# A nanobody on the helices of a hemerythrin-like protein

We begin with a mostly helical patch of protein surface, where methionines and small alanines lie among arginines and a glutamate, with a loop at one end. It belongs to our target, a hemerythrin-like domain-containing protein from Rhodospirillales, and a nanobody covers it. Nothing here is measured in a lab: structures and outcomes alike are computed.

Here is the target: MAFIQWDKSFSVGTTALDADHRRLIEILNRIYDSWQIDPSKVELDQLFDELLDYTDGHFNREESKLAARDYADLAAHHAQHERLREMVMAFRARHLAGNKPDALTEDMAKFLKTWLMDHILVEDMKYKSLFTAQP

And here is the starting nanobody: EVQLVESGGGLVQAGGSLRLFCAASGFTVSSYIMAWLRQAPGKRREWVALILKDGFILYADSVKDRFTISRDNAKNTVSLQMNSLKPEDTAIYFCARIGRSRVDLWGQGTQVTVSS

A model of the two together, with the target as the first chain:
């Protein structure tokens, strides 16, 4: 059973950004599944690299589309994206400090699920009409 | 020269309080994620508190509600207020600057000893 299952309620009105969000969900589901099978085998360095690389790409694409449409809350939206980047870096710092891998992986999974759900289902939905109003 | 210097450690009875200070030179503390970590005798180093560039704060569960990290941008310092201290809080406390993939700057540490 997937940790987060994509459905139509996640759609923000554009195929390109929906695909990005599905990919992020797939990454998080893989992390959670790996943690459930064997928490000691979760490759946290690869996870941090993958999350940072993909979220940078996704955030740049999203912010560019919002900027092109003069989204009024773009600065606040960008700040939320920067918060996620810093949280991933903070989790990496906790990992480097030698904290228990199981607790760190669980904390990270809980954070990422909550952040992703809140961001897509609440914050990204605020811009949905910018894309659904286009011919 | 880029460095971090901790101060404020000492001996305190259980239930007491201490305030640690970390003075930064060669860089601006608000431009980085800053952290306090600690290492007890014979134990691995563990994180205690983090303050993100935008001021968002994280605490380890073991110190949550007892410790407070703060940043003074004018003095270029980070501090850690430690209340309700327990013997298990005994450790060398380190101030750290967090880089992209590692802790990239450490202080020398300051000893905190909590007697029962």
């Amino acid at each position: 059973m997937a940790f987060i299952q994509w459905d139509k309620s996640f759609s923000v009105g554009t195929t390109a950004l929906d695909a990005d969000h599905r990919r992020l969900i797939e990454i998080l589901n893989r992390i959670y599944d790996s943690w459930q099978i064997d928490p000691s085998k979760v490759e946290l360095d690869q996870l941090f690299d993958e999350l940072l690389d993909y979220t940078d790409g996704h955030f740049n694409r999203e912010e560019s589309k919002l900027a092109a449409r003069d989204y009024a809350d773009l600065a606040a939206h960008h700040a939320q994206h920067e918060r996620l980047r810093e949280m991933v870096m903070a989790f990496r710092a906790r990992h480097l400090a030698g904290n228990k891998p199981d607790a760190l992986t669980e904390d990270m999974a809980k954070f990422l699920k909550t952040w992703l759900m809140d961001h897509i289902l609440v914050e990204d939905m605020k811009y949905k009409s910018l894309f659904t109003a286009q011919p | 020269e880029v460095q971090l210097v901790e101060s404020g450690g000492g001996l305190v009875q259980a239930g007491g309080s201490l305030r640690l200070f970390c003075a930064a030179s060669g860089f601006t503390v608000s431009s980085y994620i800053m952290a306090w970590l600690r290492q007890a005798p014979g134990k691995r180093r563990e994180w205690v508190a983090l303050i993100l560039k935008d001021g968002f704060i994280l605490y380890a569960d073991s110190v949550k509600d007892r410790f407070t990290i703060s940043r003074d941008n004018a003095k270029n310092t980070v501090s850690l207020q430690m209340n309700s201290l327990k013997p298990e809080d005994t450790a060398i406390y380190f101030c750290a600057r967090i880089g992209r993939s590692r802790v990239d700057l450490w202080g020398q540490g300051t000893q905190v000893t909590v007697s029962s």

Numbering runs sequentially along each chain, with no antibody scheme. At the outset, the nanobody's CDR2 lies over the target's R83, E86, M87 and A90, CDR1 meets E86 and M89, CDR3 reaches A93, and the framework covers R94, A97 and N99. Each step changes the nanobody and compares the result with the parent sequence, meaning the best design so far.

## Step 1: L52K

We start in CDR2, where L52 rests against the target's E86 and M87, and put in lysine. Predicted binding weakens relative to the parent sequence, so leucine stays. The model cannot place this variant with confidence, which leaves no new contacts to read. Lysine might seem a partner for E86, but the nanobody's K53 already fills that role, and a charge probably suits M87 poorly.

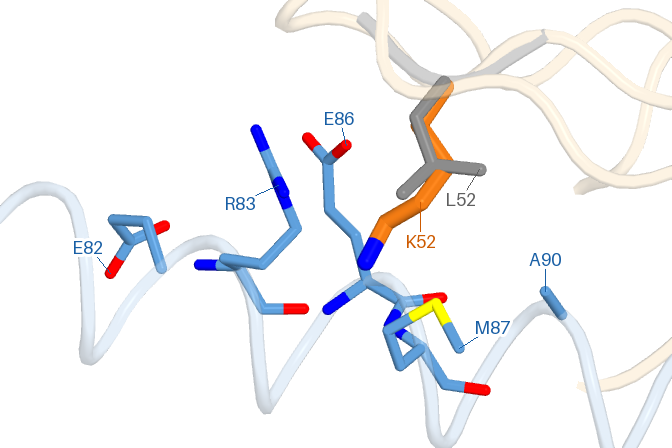
L52K overlaid on the parent's pose near the target's R83, E86 and M87, with the old side chain gray, the new one orange and target residues blue. Here and below, any dashes link polar atoms that lie close in one sampled model; the description keeps to bonds found in a majority of the models.

## Step 2: R102Q

In CDR3, R102 only grazes the target's L96. When R102Q is modeled, the complex is stabilized, and this becomes the parent sequence. Glutamine grazes L96 too, so the contacts do not explain the gain. Shedding a positive charge near an arginine-rich surface may help.

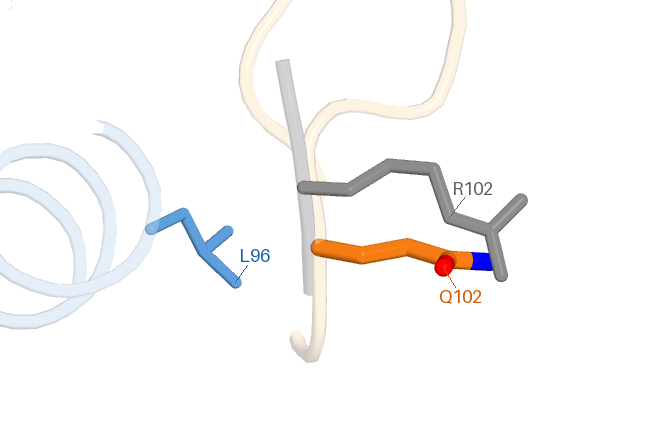
R102Q beside the target's L96.

## Step 3: I98W

Also in CDR3, I98 sits against the target's A93. Per the model, I98W probably impairs recognition severely, and we keep isoleucine. No reliable pose emerges. Alanine lets a partner come close to the helix, and a bulky indole may not fit that gap.

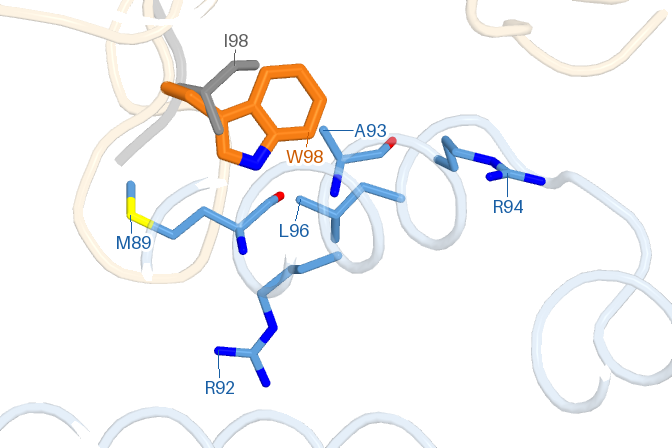
I98W overlaid on the parent's pose, with the target's M89, R92, A93 and L96.

## Step 4: I33P

Now to CDR1, where I33 leans on the target's E86 and M89. The predicted affinity with I33P trails that of the parent sequence, so we drop it. The arrangement of the complex becomes uncertain. Proline is nonpolar, but it has less reach and constrains the backbone, either of which could spoil the fit.

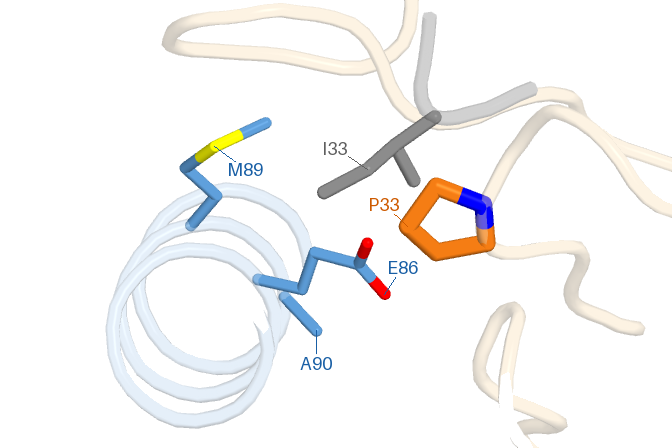
I33P with the target's E86, M89 and A90.

## Step 5: L52Y

L52Y puts an aromatic ring where the nanobody's leucine meets the target's E86 and M87. The computed verdict is much weaker binding than the parent's, and leucine remains. With no dependable pose, we can only infer that tyrosine is too large and rigid for the space.

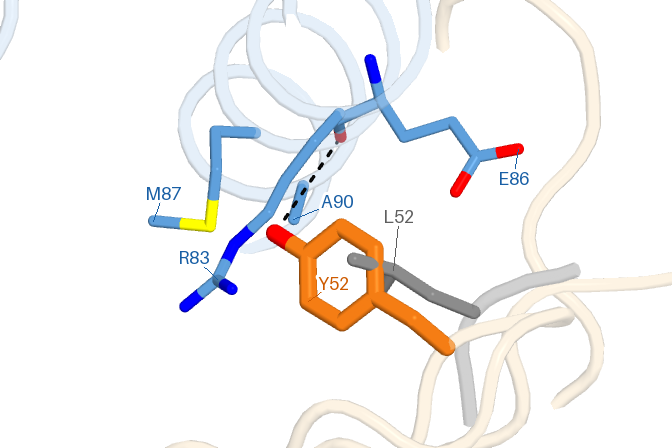
L52Y with the target's R83, E86, M87 and A90.

## Step 6: S101T

S101, in CDR3, lightly brushes the target's R92 and L96. When S101T is modeled, the stability of the complex is essentially unaffected, so the parent sequence stands. Threonine does lie against R92 and makes a hydrogen bond to it involving the backbone. Notice that added contacts need not improve a prediction.

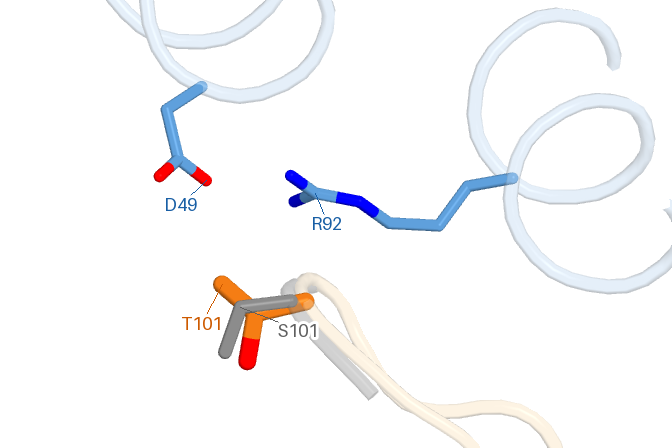
S101T with the target's D49 and R92.

## Step 7: L52R

L52R offers arginine in place of the leucine that contacts the target's E86 and M87. According to the model, it probably does great harm to recognition, and we discard it. The model settles on no trustworthy pose. As with lysine, a long cation is likely a poor substitute beside methionine, particularly with the target's R83 nearby.

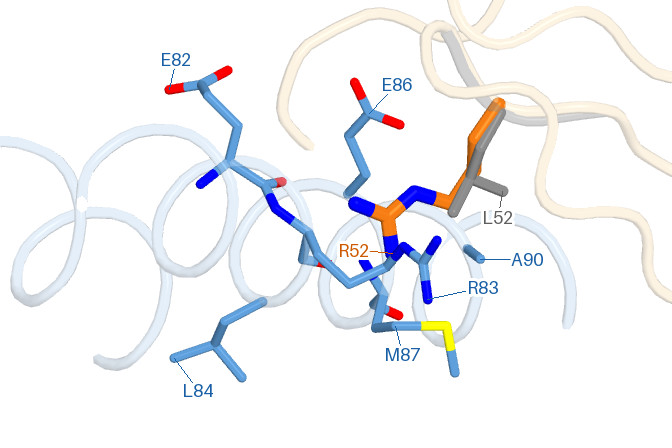
L52R overlaid on the parent's pose, with the target's E82, R83, E86 and M87.

## Step 8: I33W

I33W enlarges the CDR1 residue that touches the target's E86 and M89. Its expected affinity falls far short of the parent's, so isoleucine stays. The docking is unreliable here as well. Being hydrophobic is apparently not enough, and tryptophan may crowd the helix.

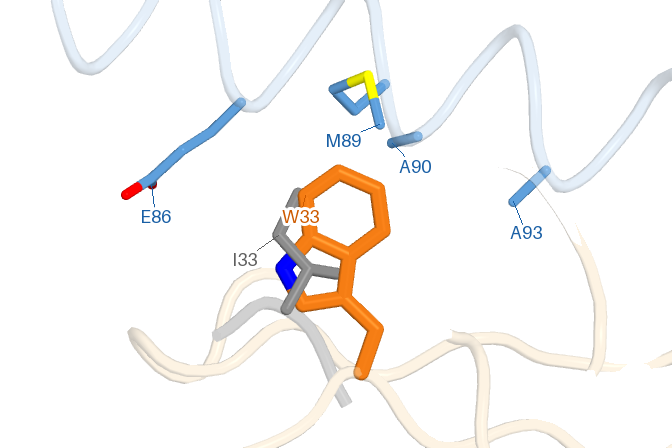
I33W with the target's E86, M89, A90 and A93.

## Step 9: I98L

I98L swaps the CDR3 isoleucine on the target's A93 for its isomer. Binding is predicted to weaken, and the parent sequence is retained. There is no confident structure to inspect. Since the volume is the same, shape is the likely issue: isoleucine branches next to the backbone, and neither leucine nor tryptophan does.

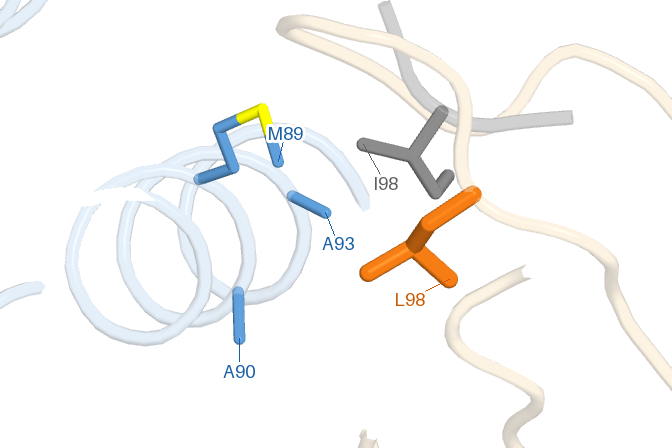
I98L with the target's M89, A90 and A93.

## Step 10: D54Q

D54, in CDR2, forms a salt bridge with the target's R83 but also sits close to the like charge of E86. When we model D54Q, the complex is destabilized, so aspartate stays. The pose is left in doubt. A neutral amide would relieve the repulsion but forfeit the salt bridge, which seems to matter more.

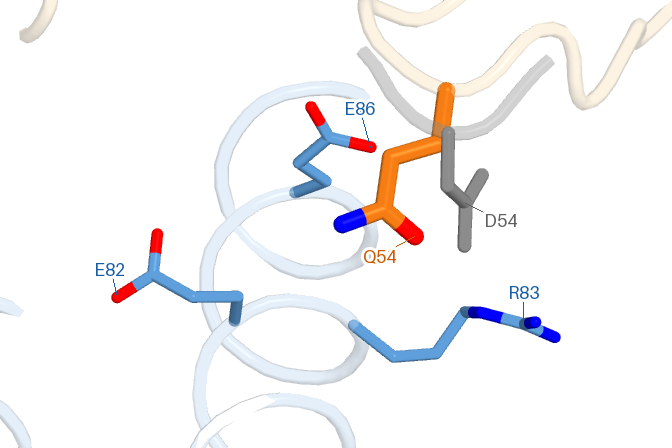
D54Q with the target's E82, R83 and E86.

## Step 11: I33Q

I33Q brings a polar amide to the spot where isoleucine meets the target's E86 and M89. The model says recognition probably suffers badly, and we set the change aside. It offers no firm pose. Glutamine could in principle hydrogen bond to E86, but likely cannot replace the compact nonpolar surface of isoleucine.

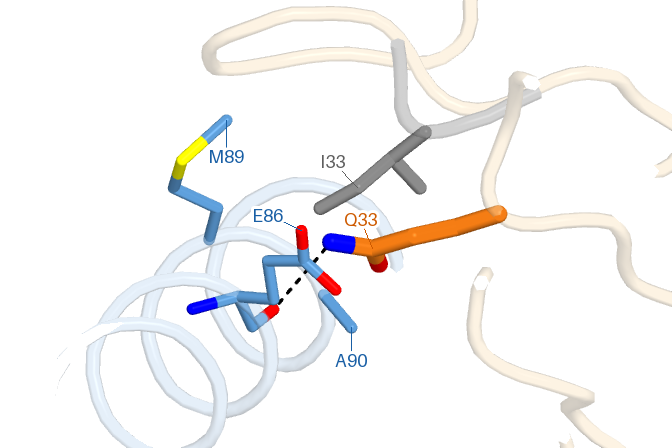
I33Q with the target's E86, M89 and A90.

## Step 12: L52N

L52N exchanges the leucine on the target's E86 and M87 for a polar residue of similar shape. Computed affinity lags far behind the parent's, so we keep leucine. Again the nanobody cannot be placed reliably. Excess bulk is no explanation here, so the changes at this position together suggest a need for a side chain that is both nonpolar and moderate in size.

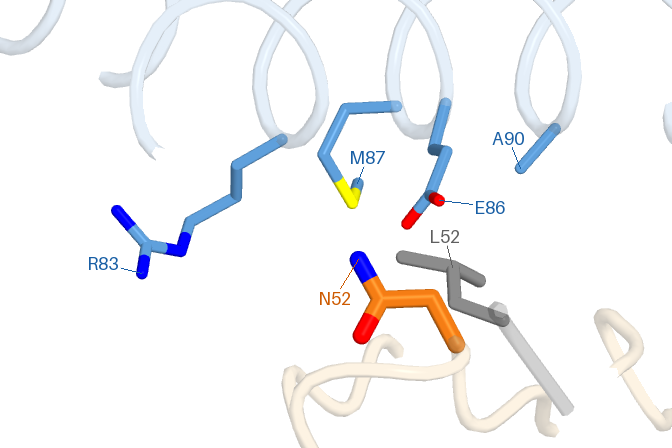
L52N with the target's R83, E86, M87 and A90.

## Step 13: I33K

I33K places a positive charge where isoleucine contacts the target's E86 and M89. Predicted binding is sharply weakened, and the parent sequence holds. No credible pose shows lysine pairing with E86. Taken with proline, tryptophan and glutamine, this suggests that the site depends on isoleucine's particular fit.

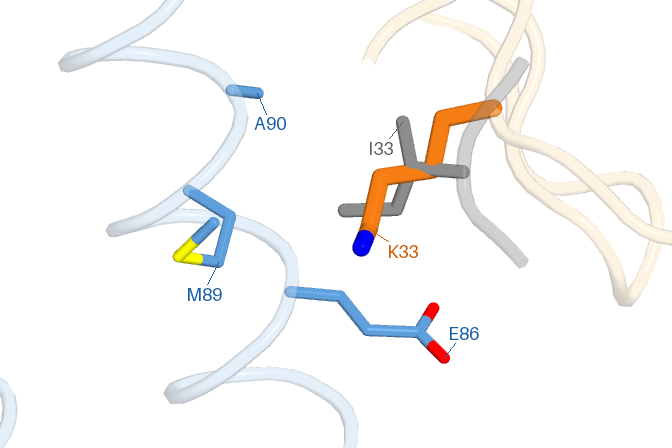
I33K with the target's E86, M89 and A90.

## Step 14: L58H

L58, at the end of CDR2, lies on the target's M87. When L58H is modeled, the complex is greatly stabilized, and we have a new parent sequence. Histidine keeps the M87 contact and adds a hydrogen bond to the target's D107. Its ring can both pack and donate a hydrogen bond, which plausibly suits this border between nonpolar and acidic surface.

The surroundings shift too. The nanobody's L52, F56 and I98 gain contacts with the target's R83, F111 and A90, respectively, and its D54 is no longer close to the target's E86. Meanwhile its L50 leaves the target's A90, and its R100 stops touching the target's L52. Some of the gain may come from this reseating.

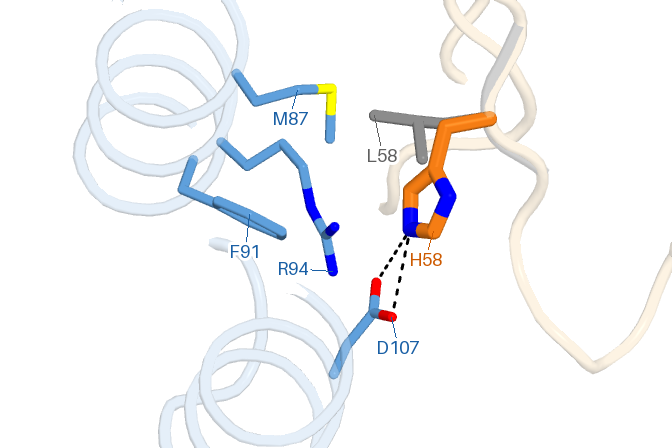
L58H with the earlier nanobody overlaid on the new pose, showing the target's M87, F91, R94 and D107.

## Step 15: S101G

In the current parent, S101 of CDR3 rests on the target's R92. Per the model, S101G probably enhances recognition, and we carry it forward. Glycine makes a backbone-to-backbone hydrogen bond with the target's A93. Elsewhere, the nanobody's L50 now meets the target's M87, and its framework D61 forms a salt bridge with the target's K110. Glycine may let the loop approach the helix in a way that serine and threonine do not.

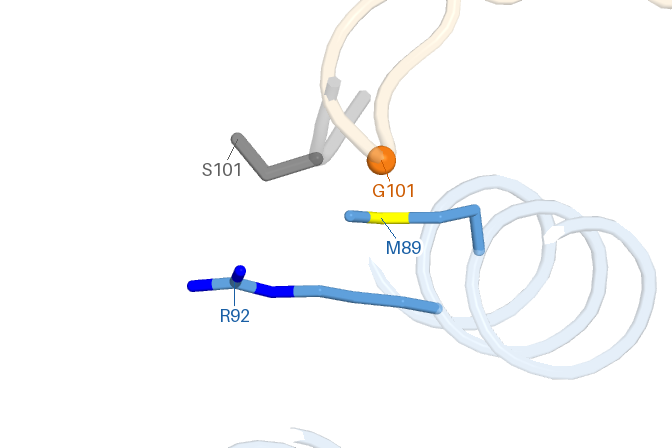
S101G with the target's M89 and R92.

## Step 16: Q102R

Q102 just skims the target's A93 and L96, and Q102R restores the starting residue. The modeled affinity trails the parent's by a wide margin, so glutamine stays. Arginine skims the same residues, and the contacts again give no explanation. The direction agrees with step 2, consistent with positive charge being unwelcome here.

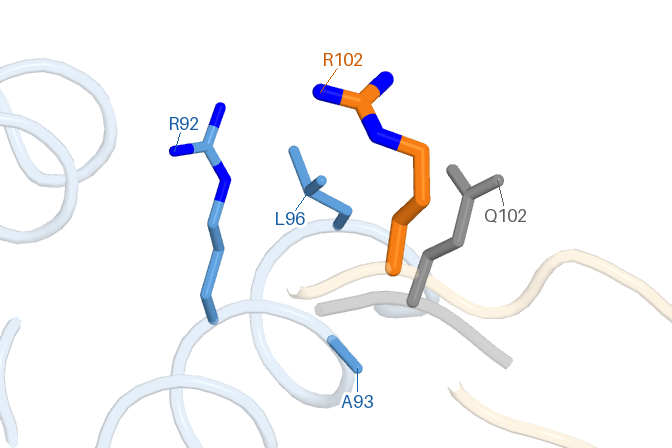
Q102R with the target's R92, A93 and L96.

## Step 17: K53T

K53, in CDR2, lies against the target's E86, holding it with a salt bridge and a backbone hydrogen bond. With K53T, predicted binding is about unchanged, and the parent sequence keeps its place. Threonine preserves the packing and the backbone bond, and trades the salt bridge for another hydrogen bond to E86. The nanobody's L50 loses touch with the target's M87. The charge at position 53 appears dispensable when a hydrogen bond stands in.

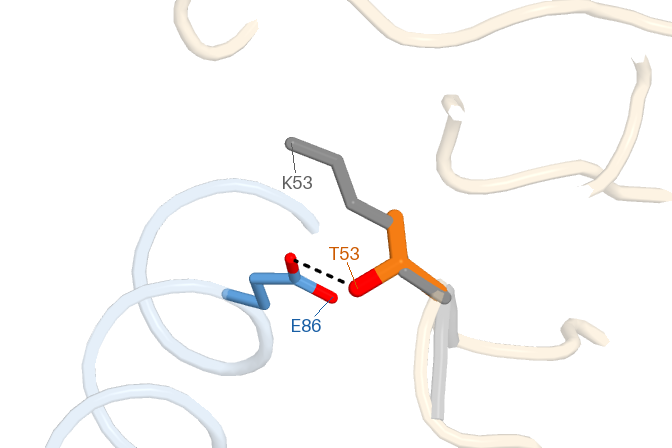
K53T beside the target's E86.

## The resulting design

The best design carries L58H+S101G+R102Q: EVQLVESGGGLVQAGGSLRLFCAASGFTVSSYIMAWLRQAPGKRREWVALILKDGFIHYADSVKDRFTISRDNAKNTVSLQMNSLKPEDTAIYFCARIGRGQVDLWGQGTQVTVSS

It is predicted to bind far better than the starting nanobody, with moderate confidence in the modeled interface.

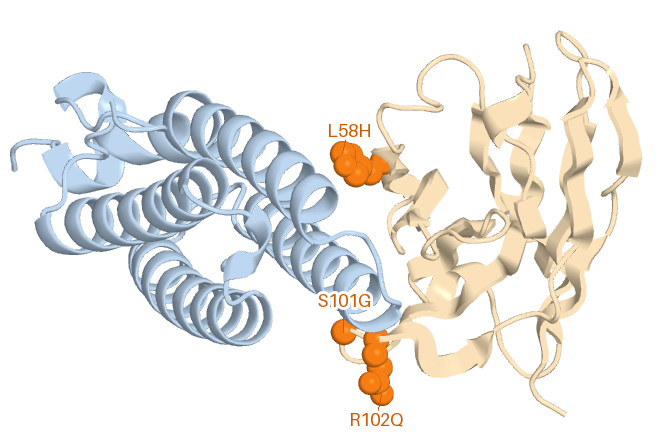
The whole final complex, with the target pale blue, the nanobody pale orange and the side chains that differ from the start as orange spheres.

## What this target wants

The predictions favor compact, branched nonpolar side chains against the central helix: the nanobody's I33 on the target's E86, L52 on R83, E86 and M87, and I98 on A90 and A93. The nanobody's F56 and L50 also cover the target's M87, and its W47 lies on R94, though none of these three is tested.

Around that core, they favor well-placed polar partners: aspartate at nanobody position 54 for the target's R83, histidine at 58 to span M87 and D107, and lysine or threonine at 53 for E86. In CDR3, they prefer glycine at 101, which bonds to the backbone of the target's A93, and glutamine at 102.

They argue against charged, polar or bulky aromatic replacements at nanobody positions 33 and 52, proline at 33, tryptophan or even leucine at 98, glutamine at 54 and arginine at 102.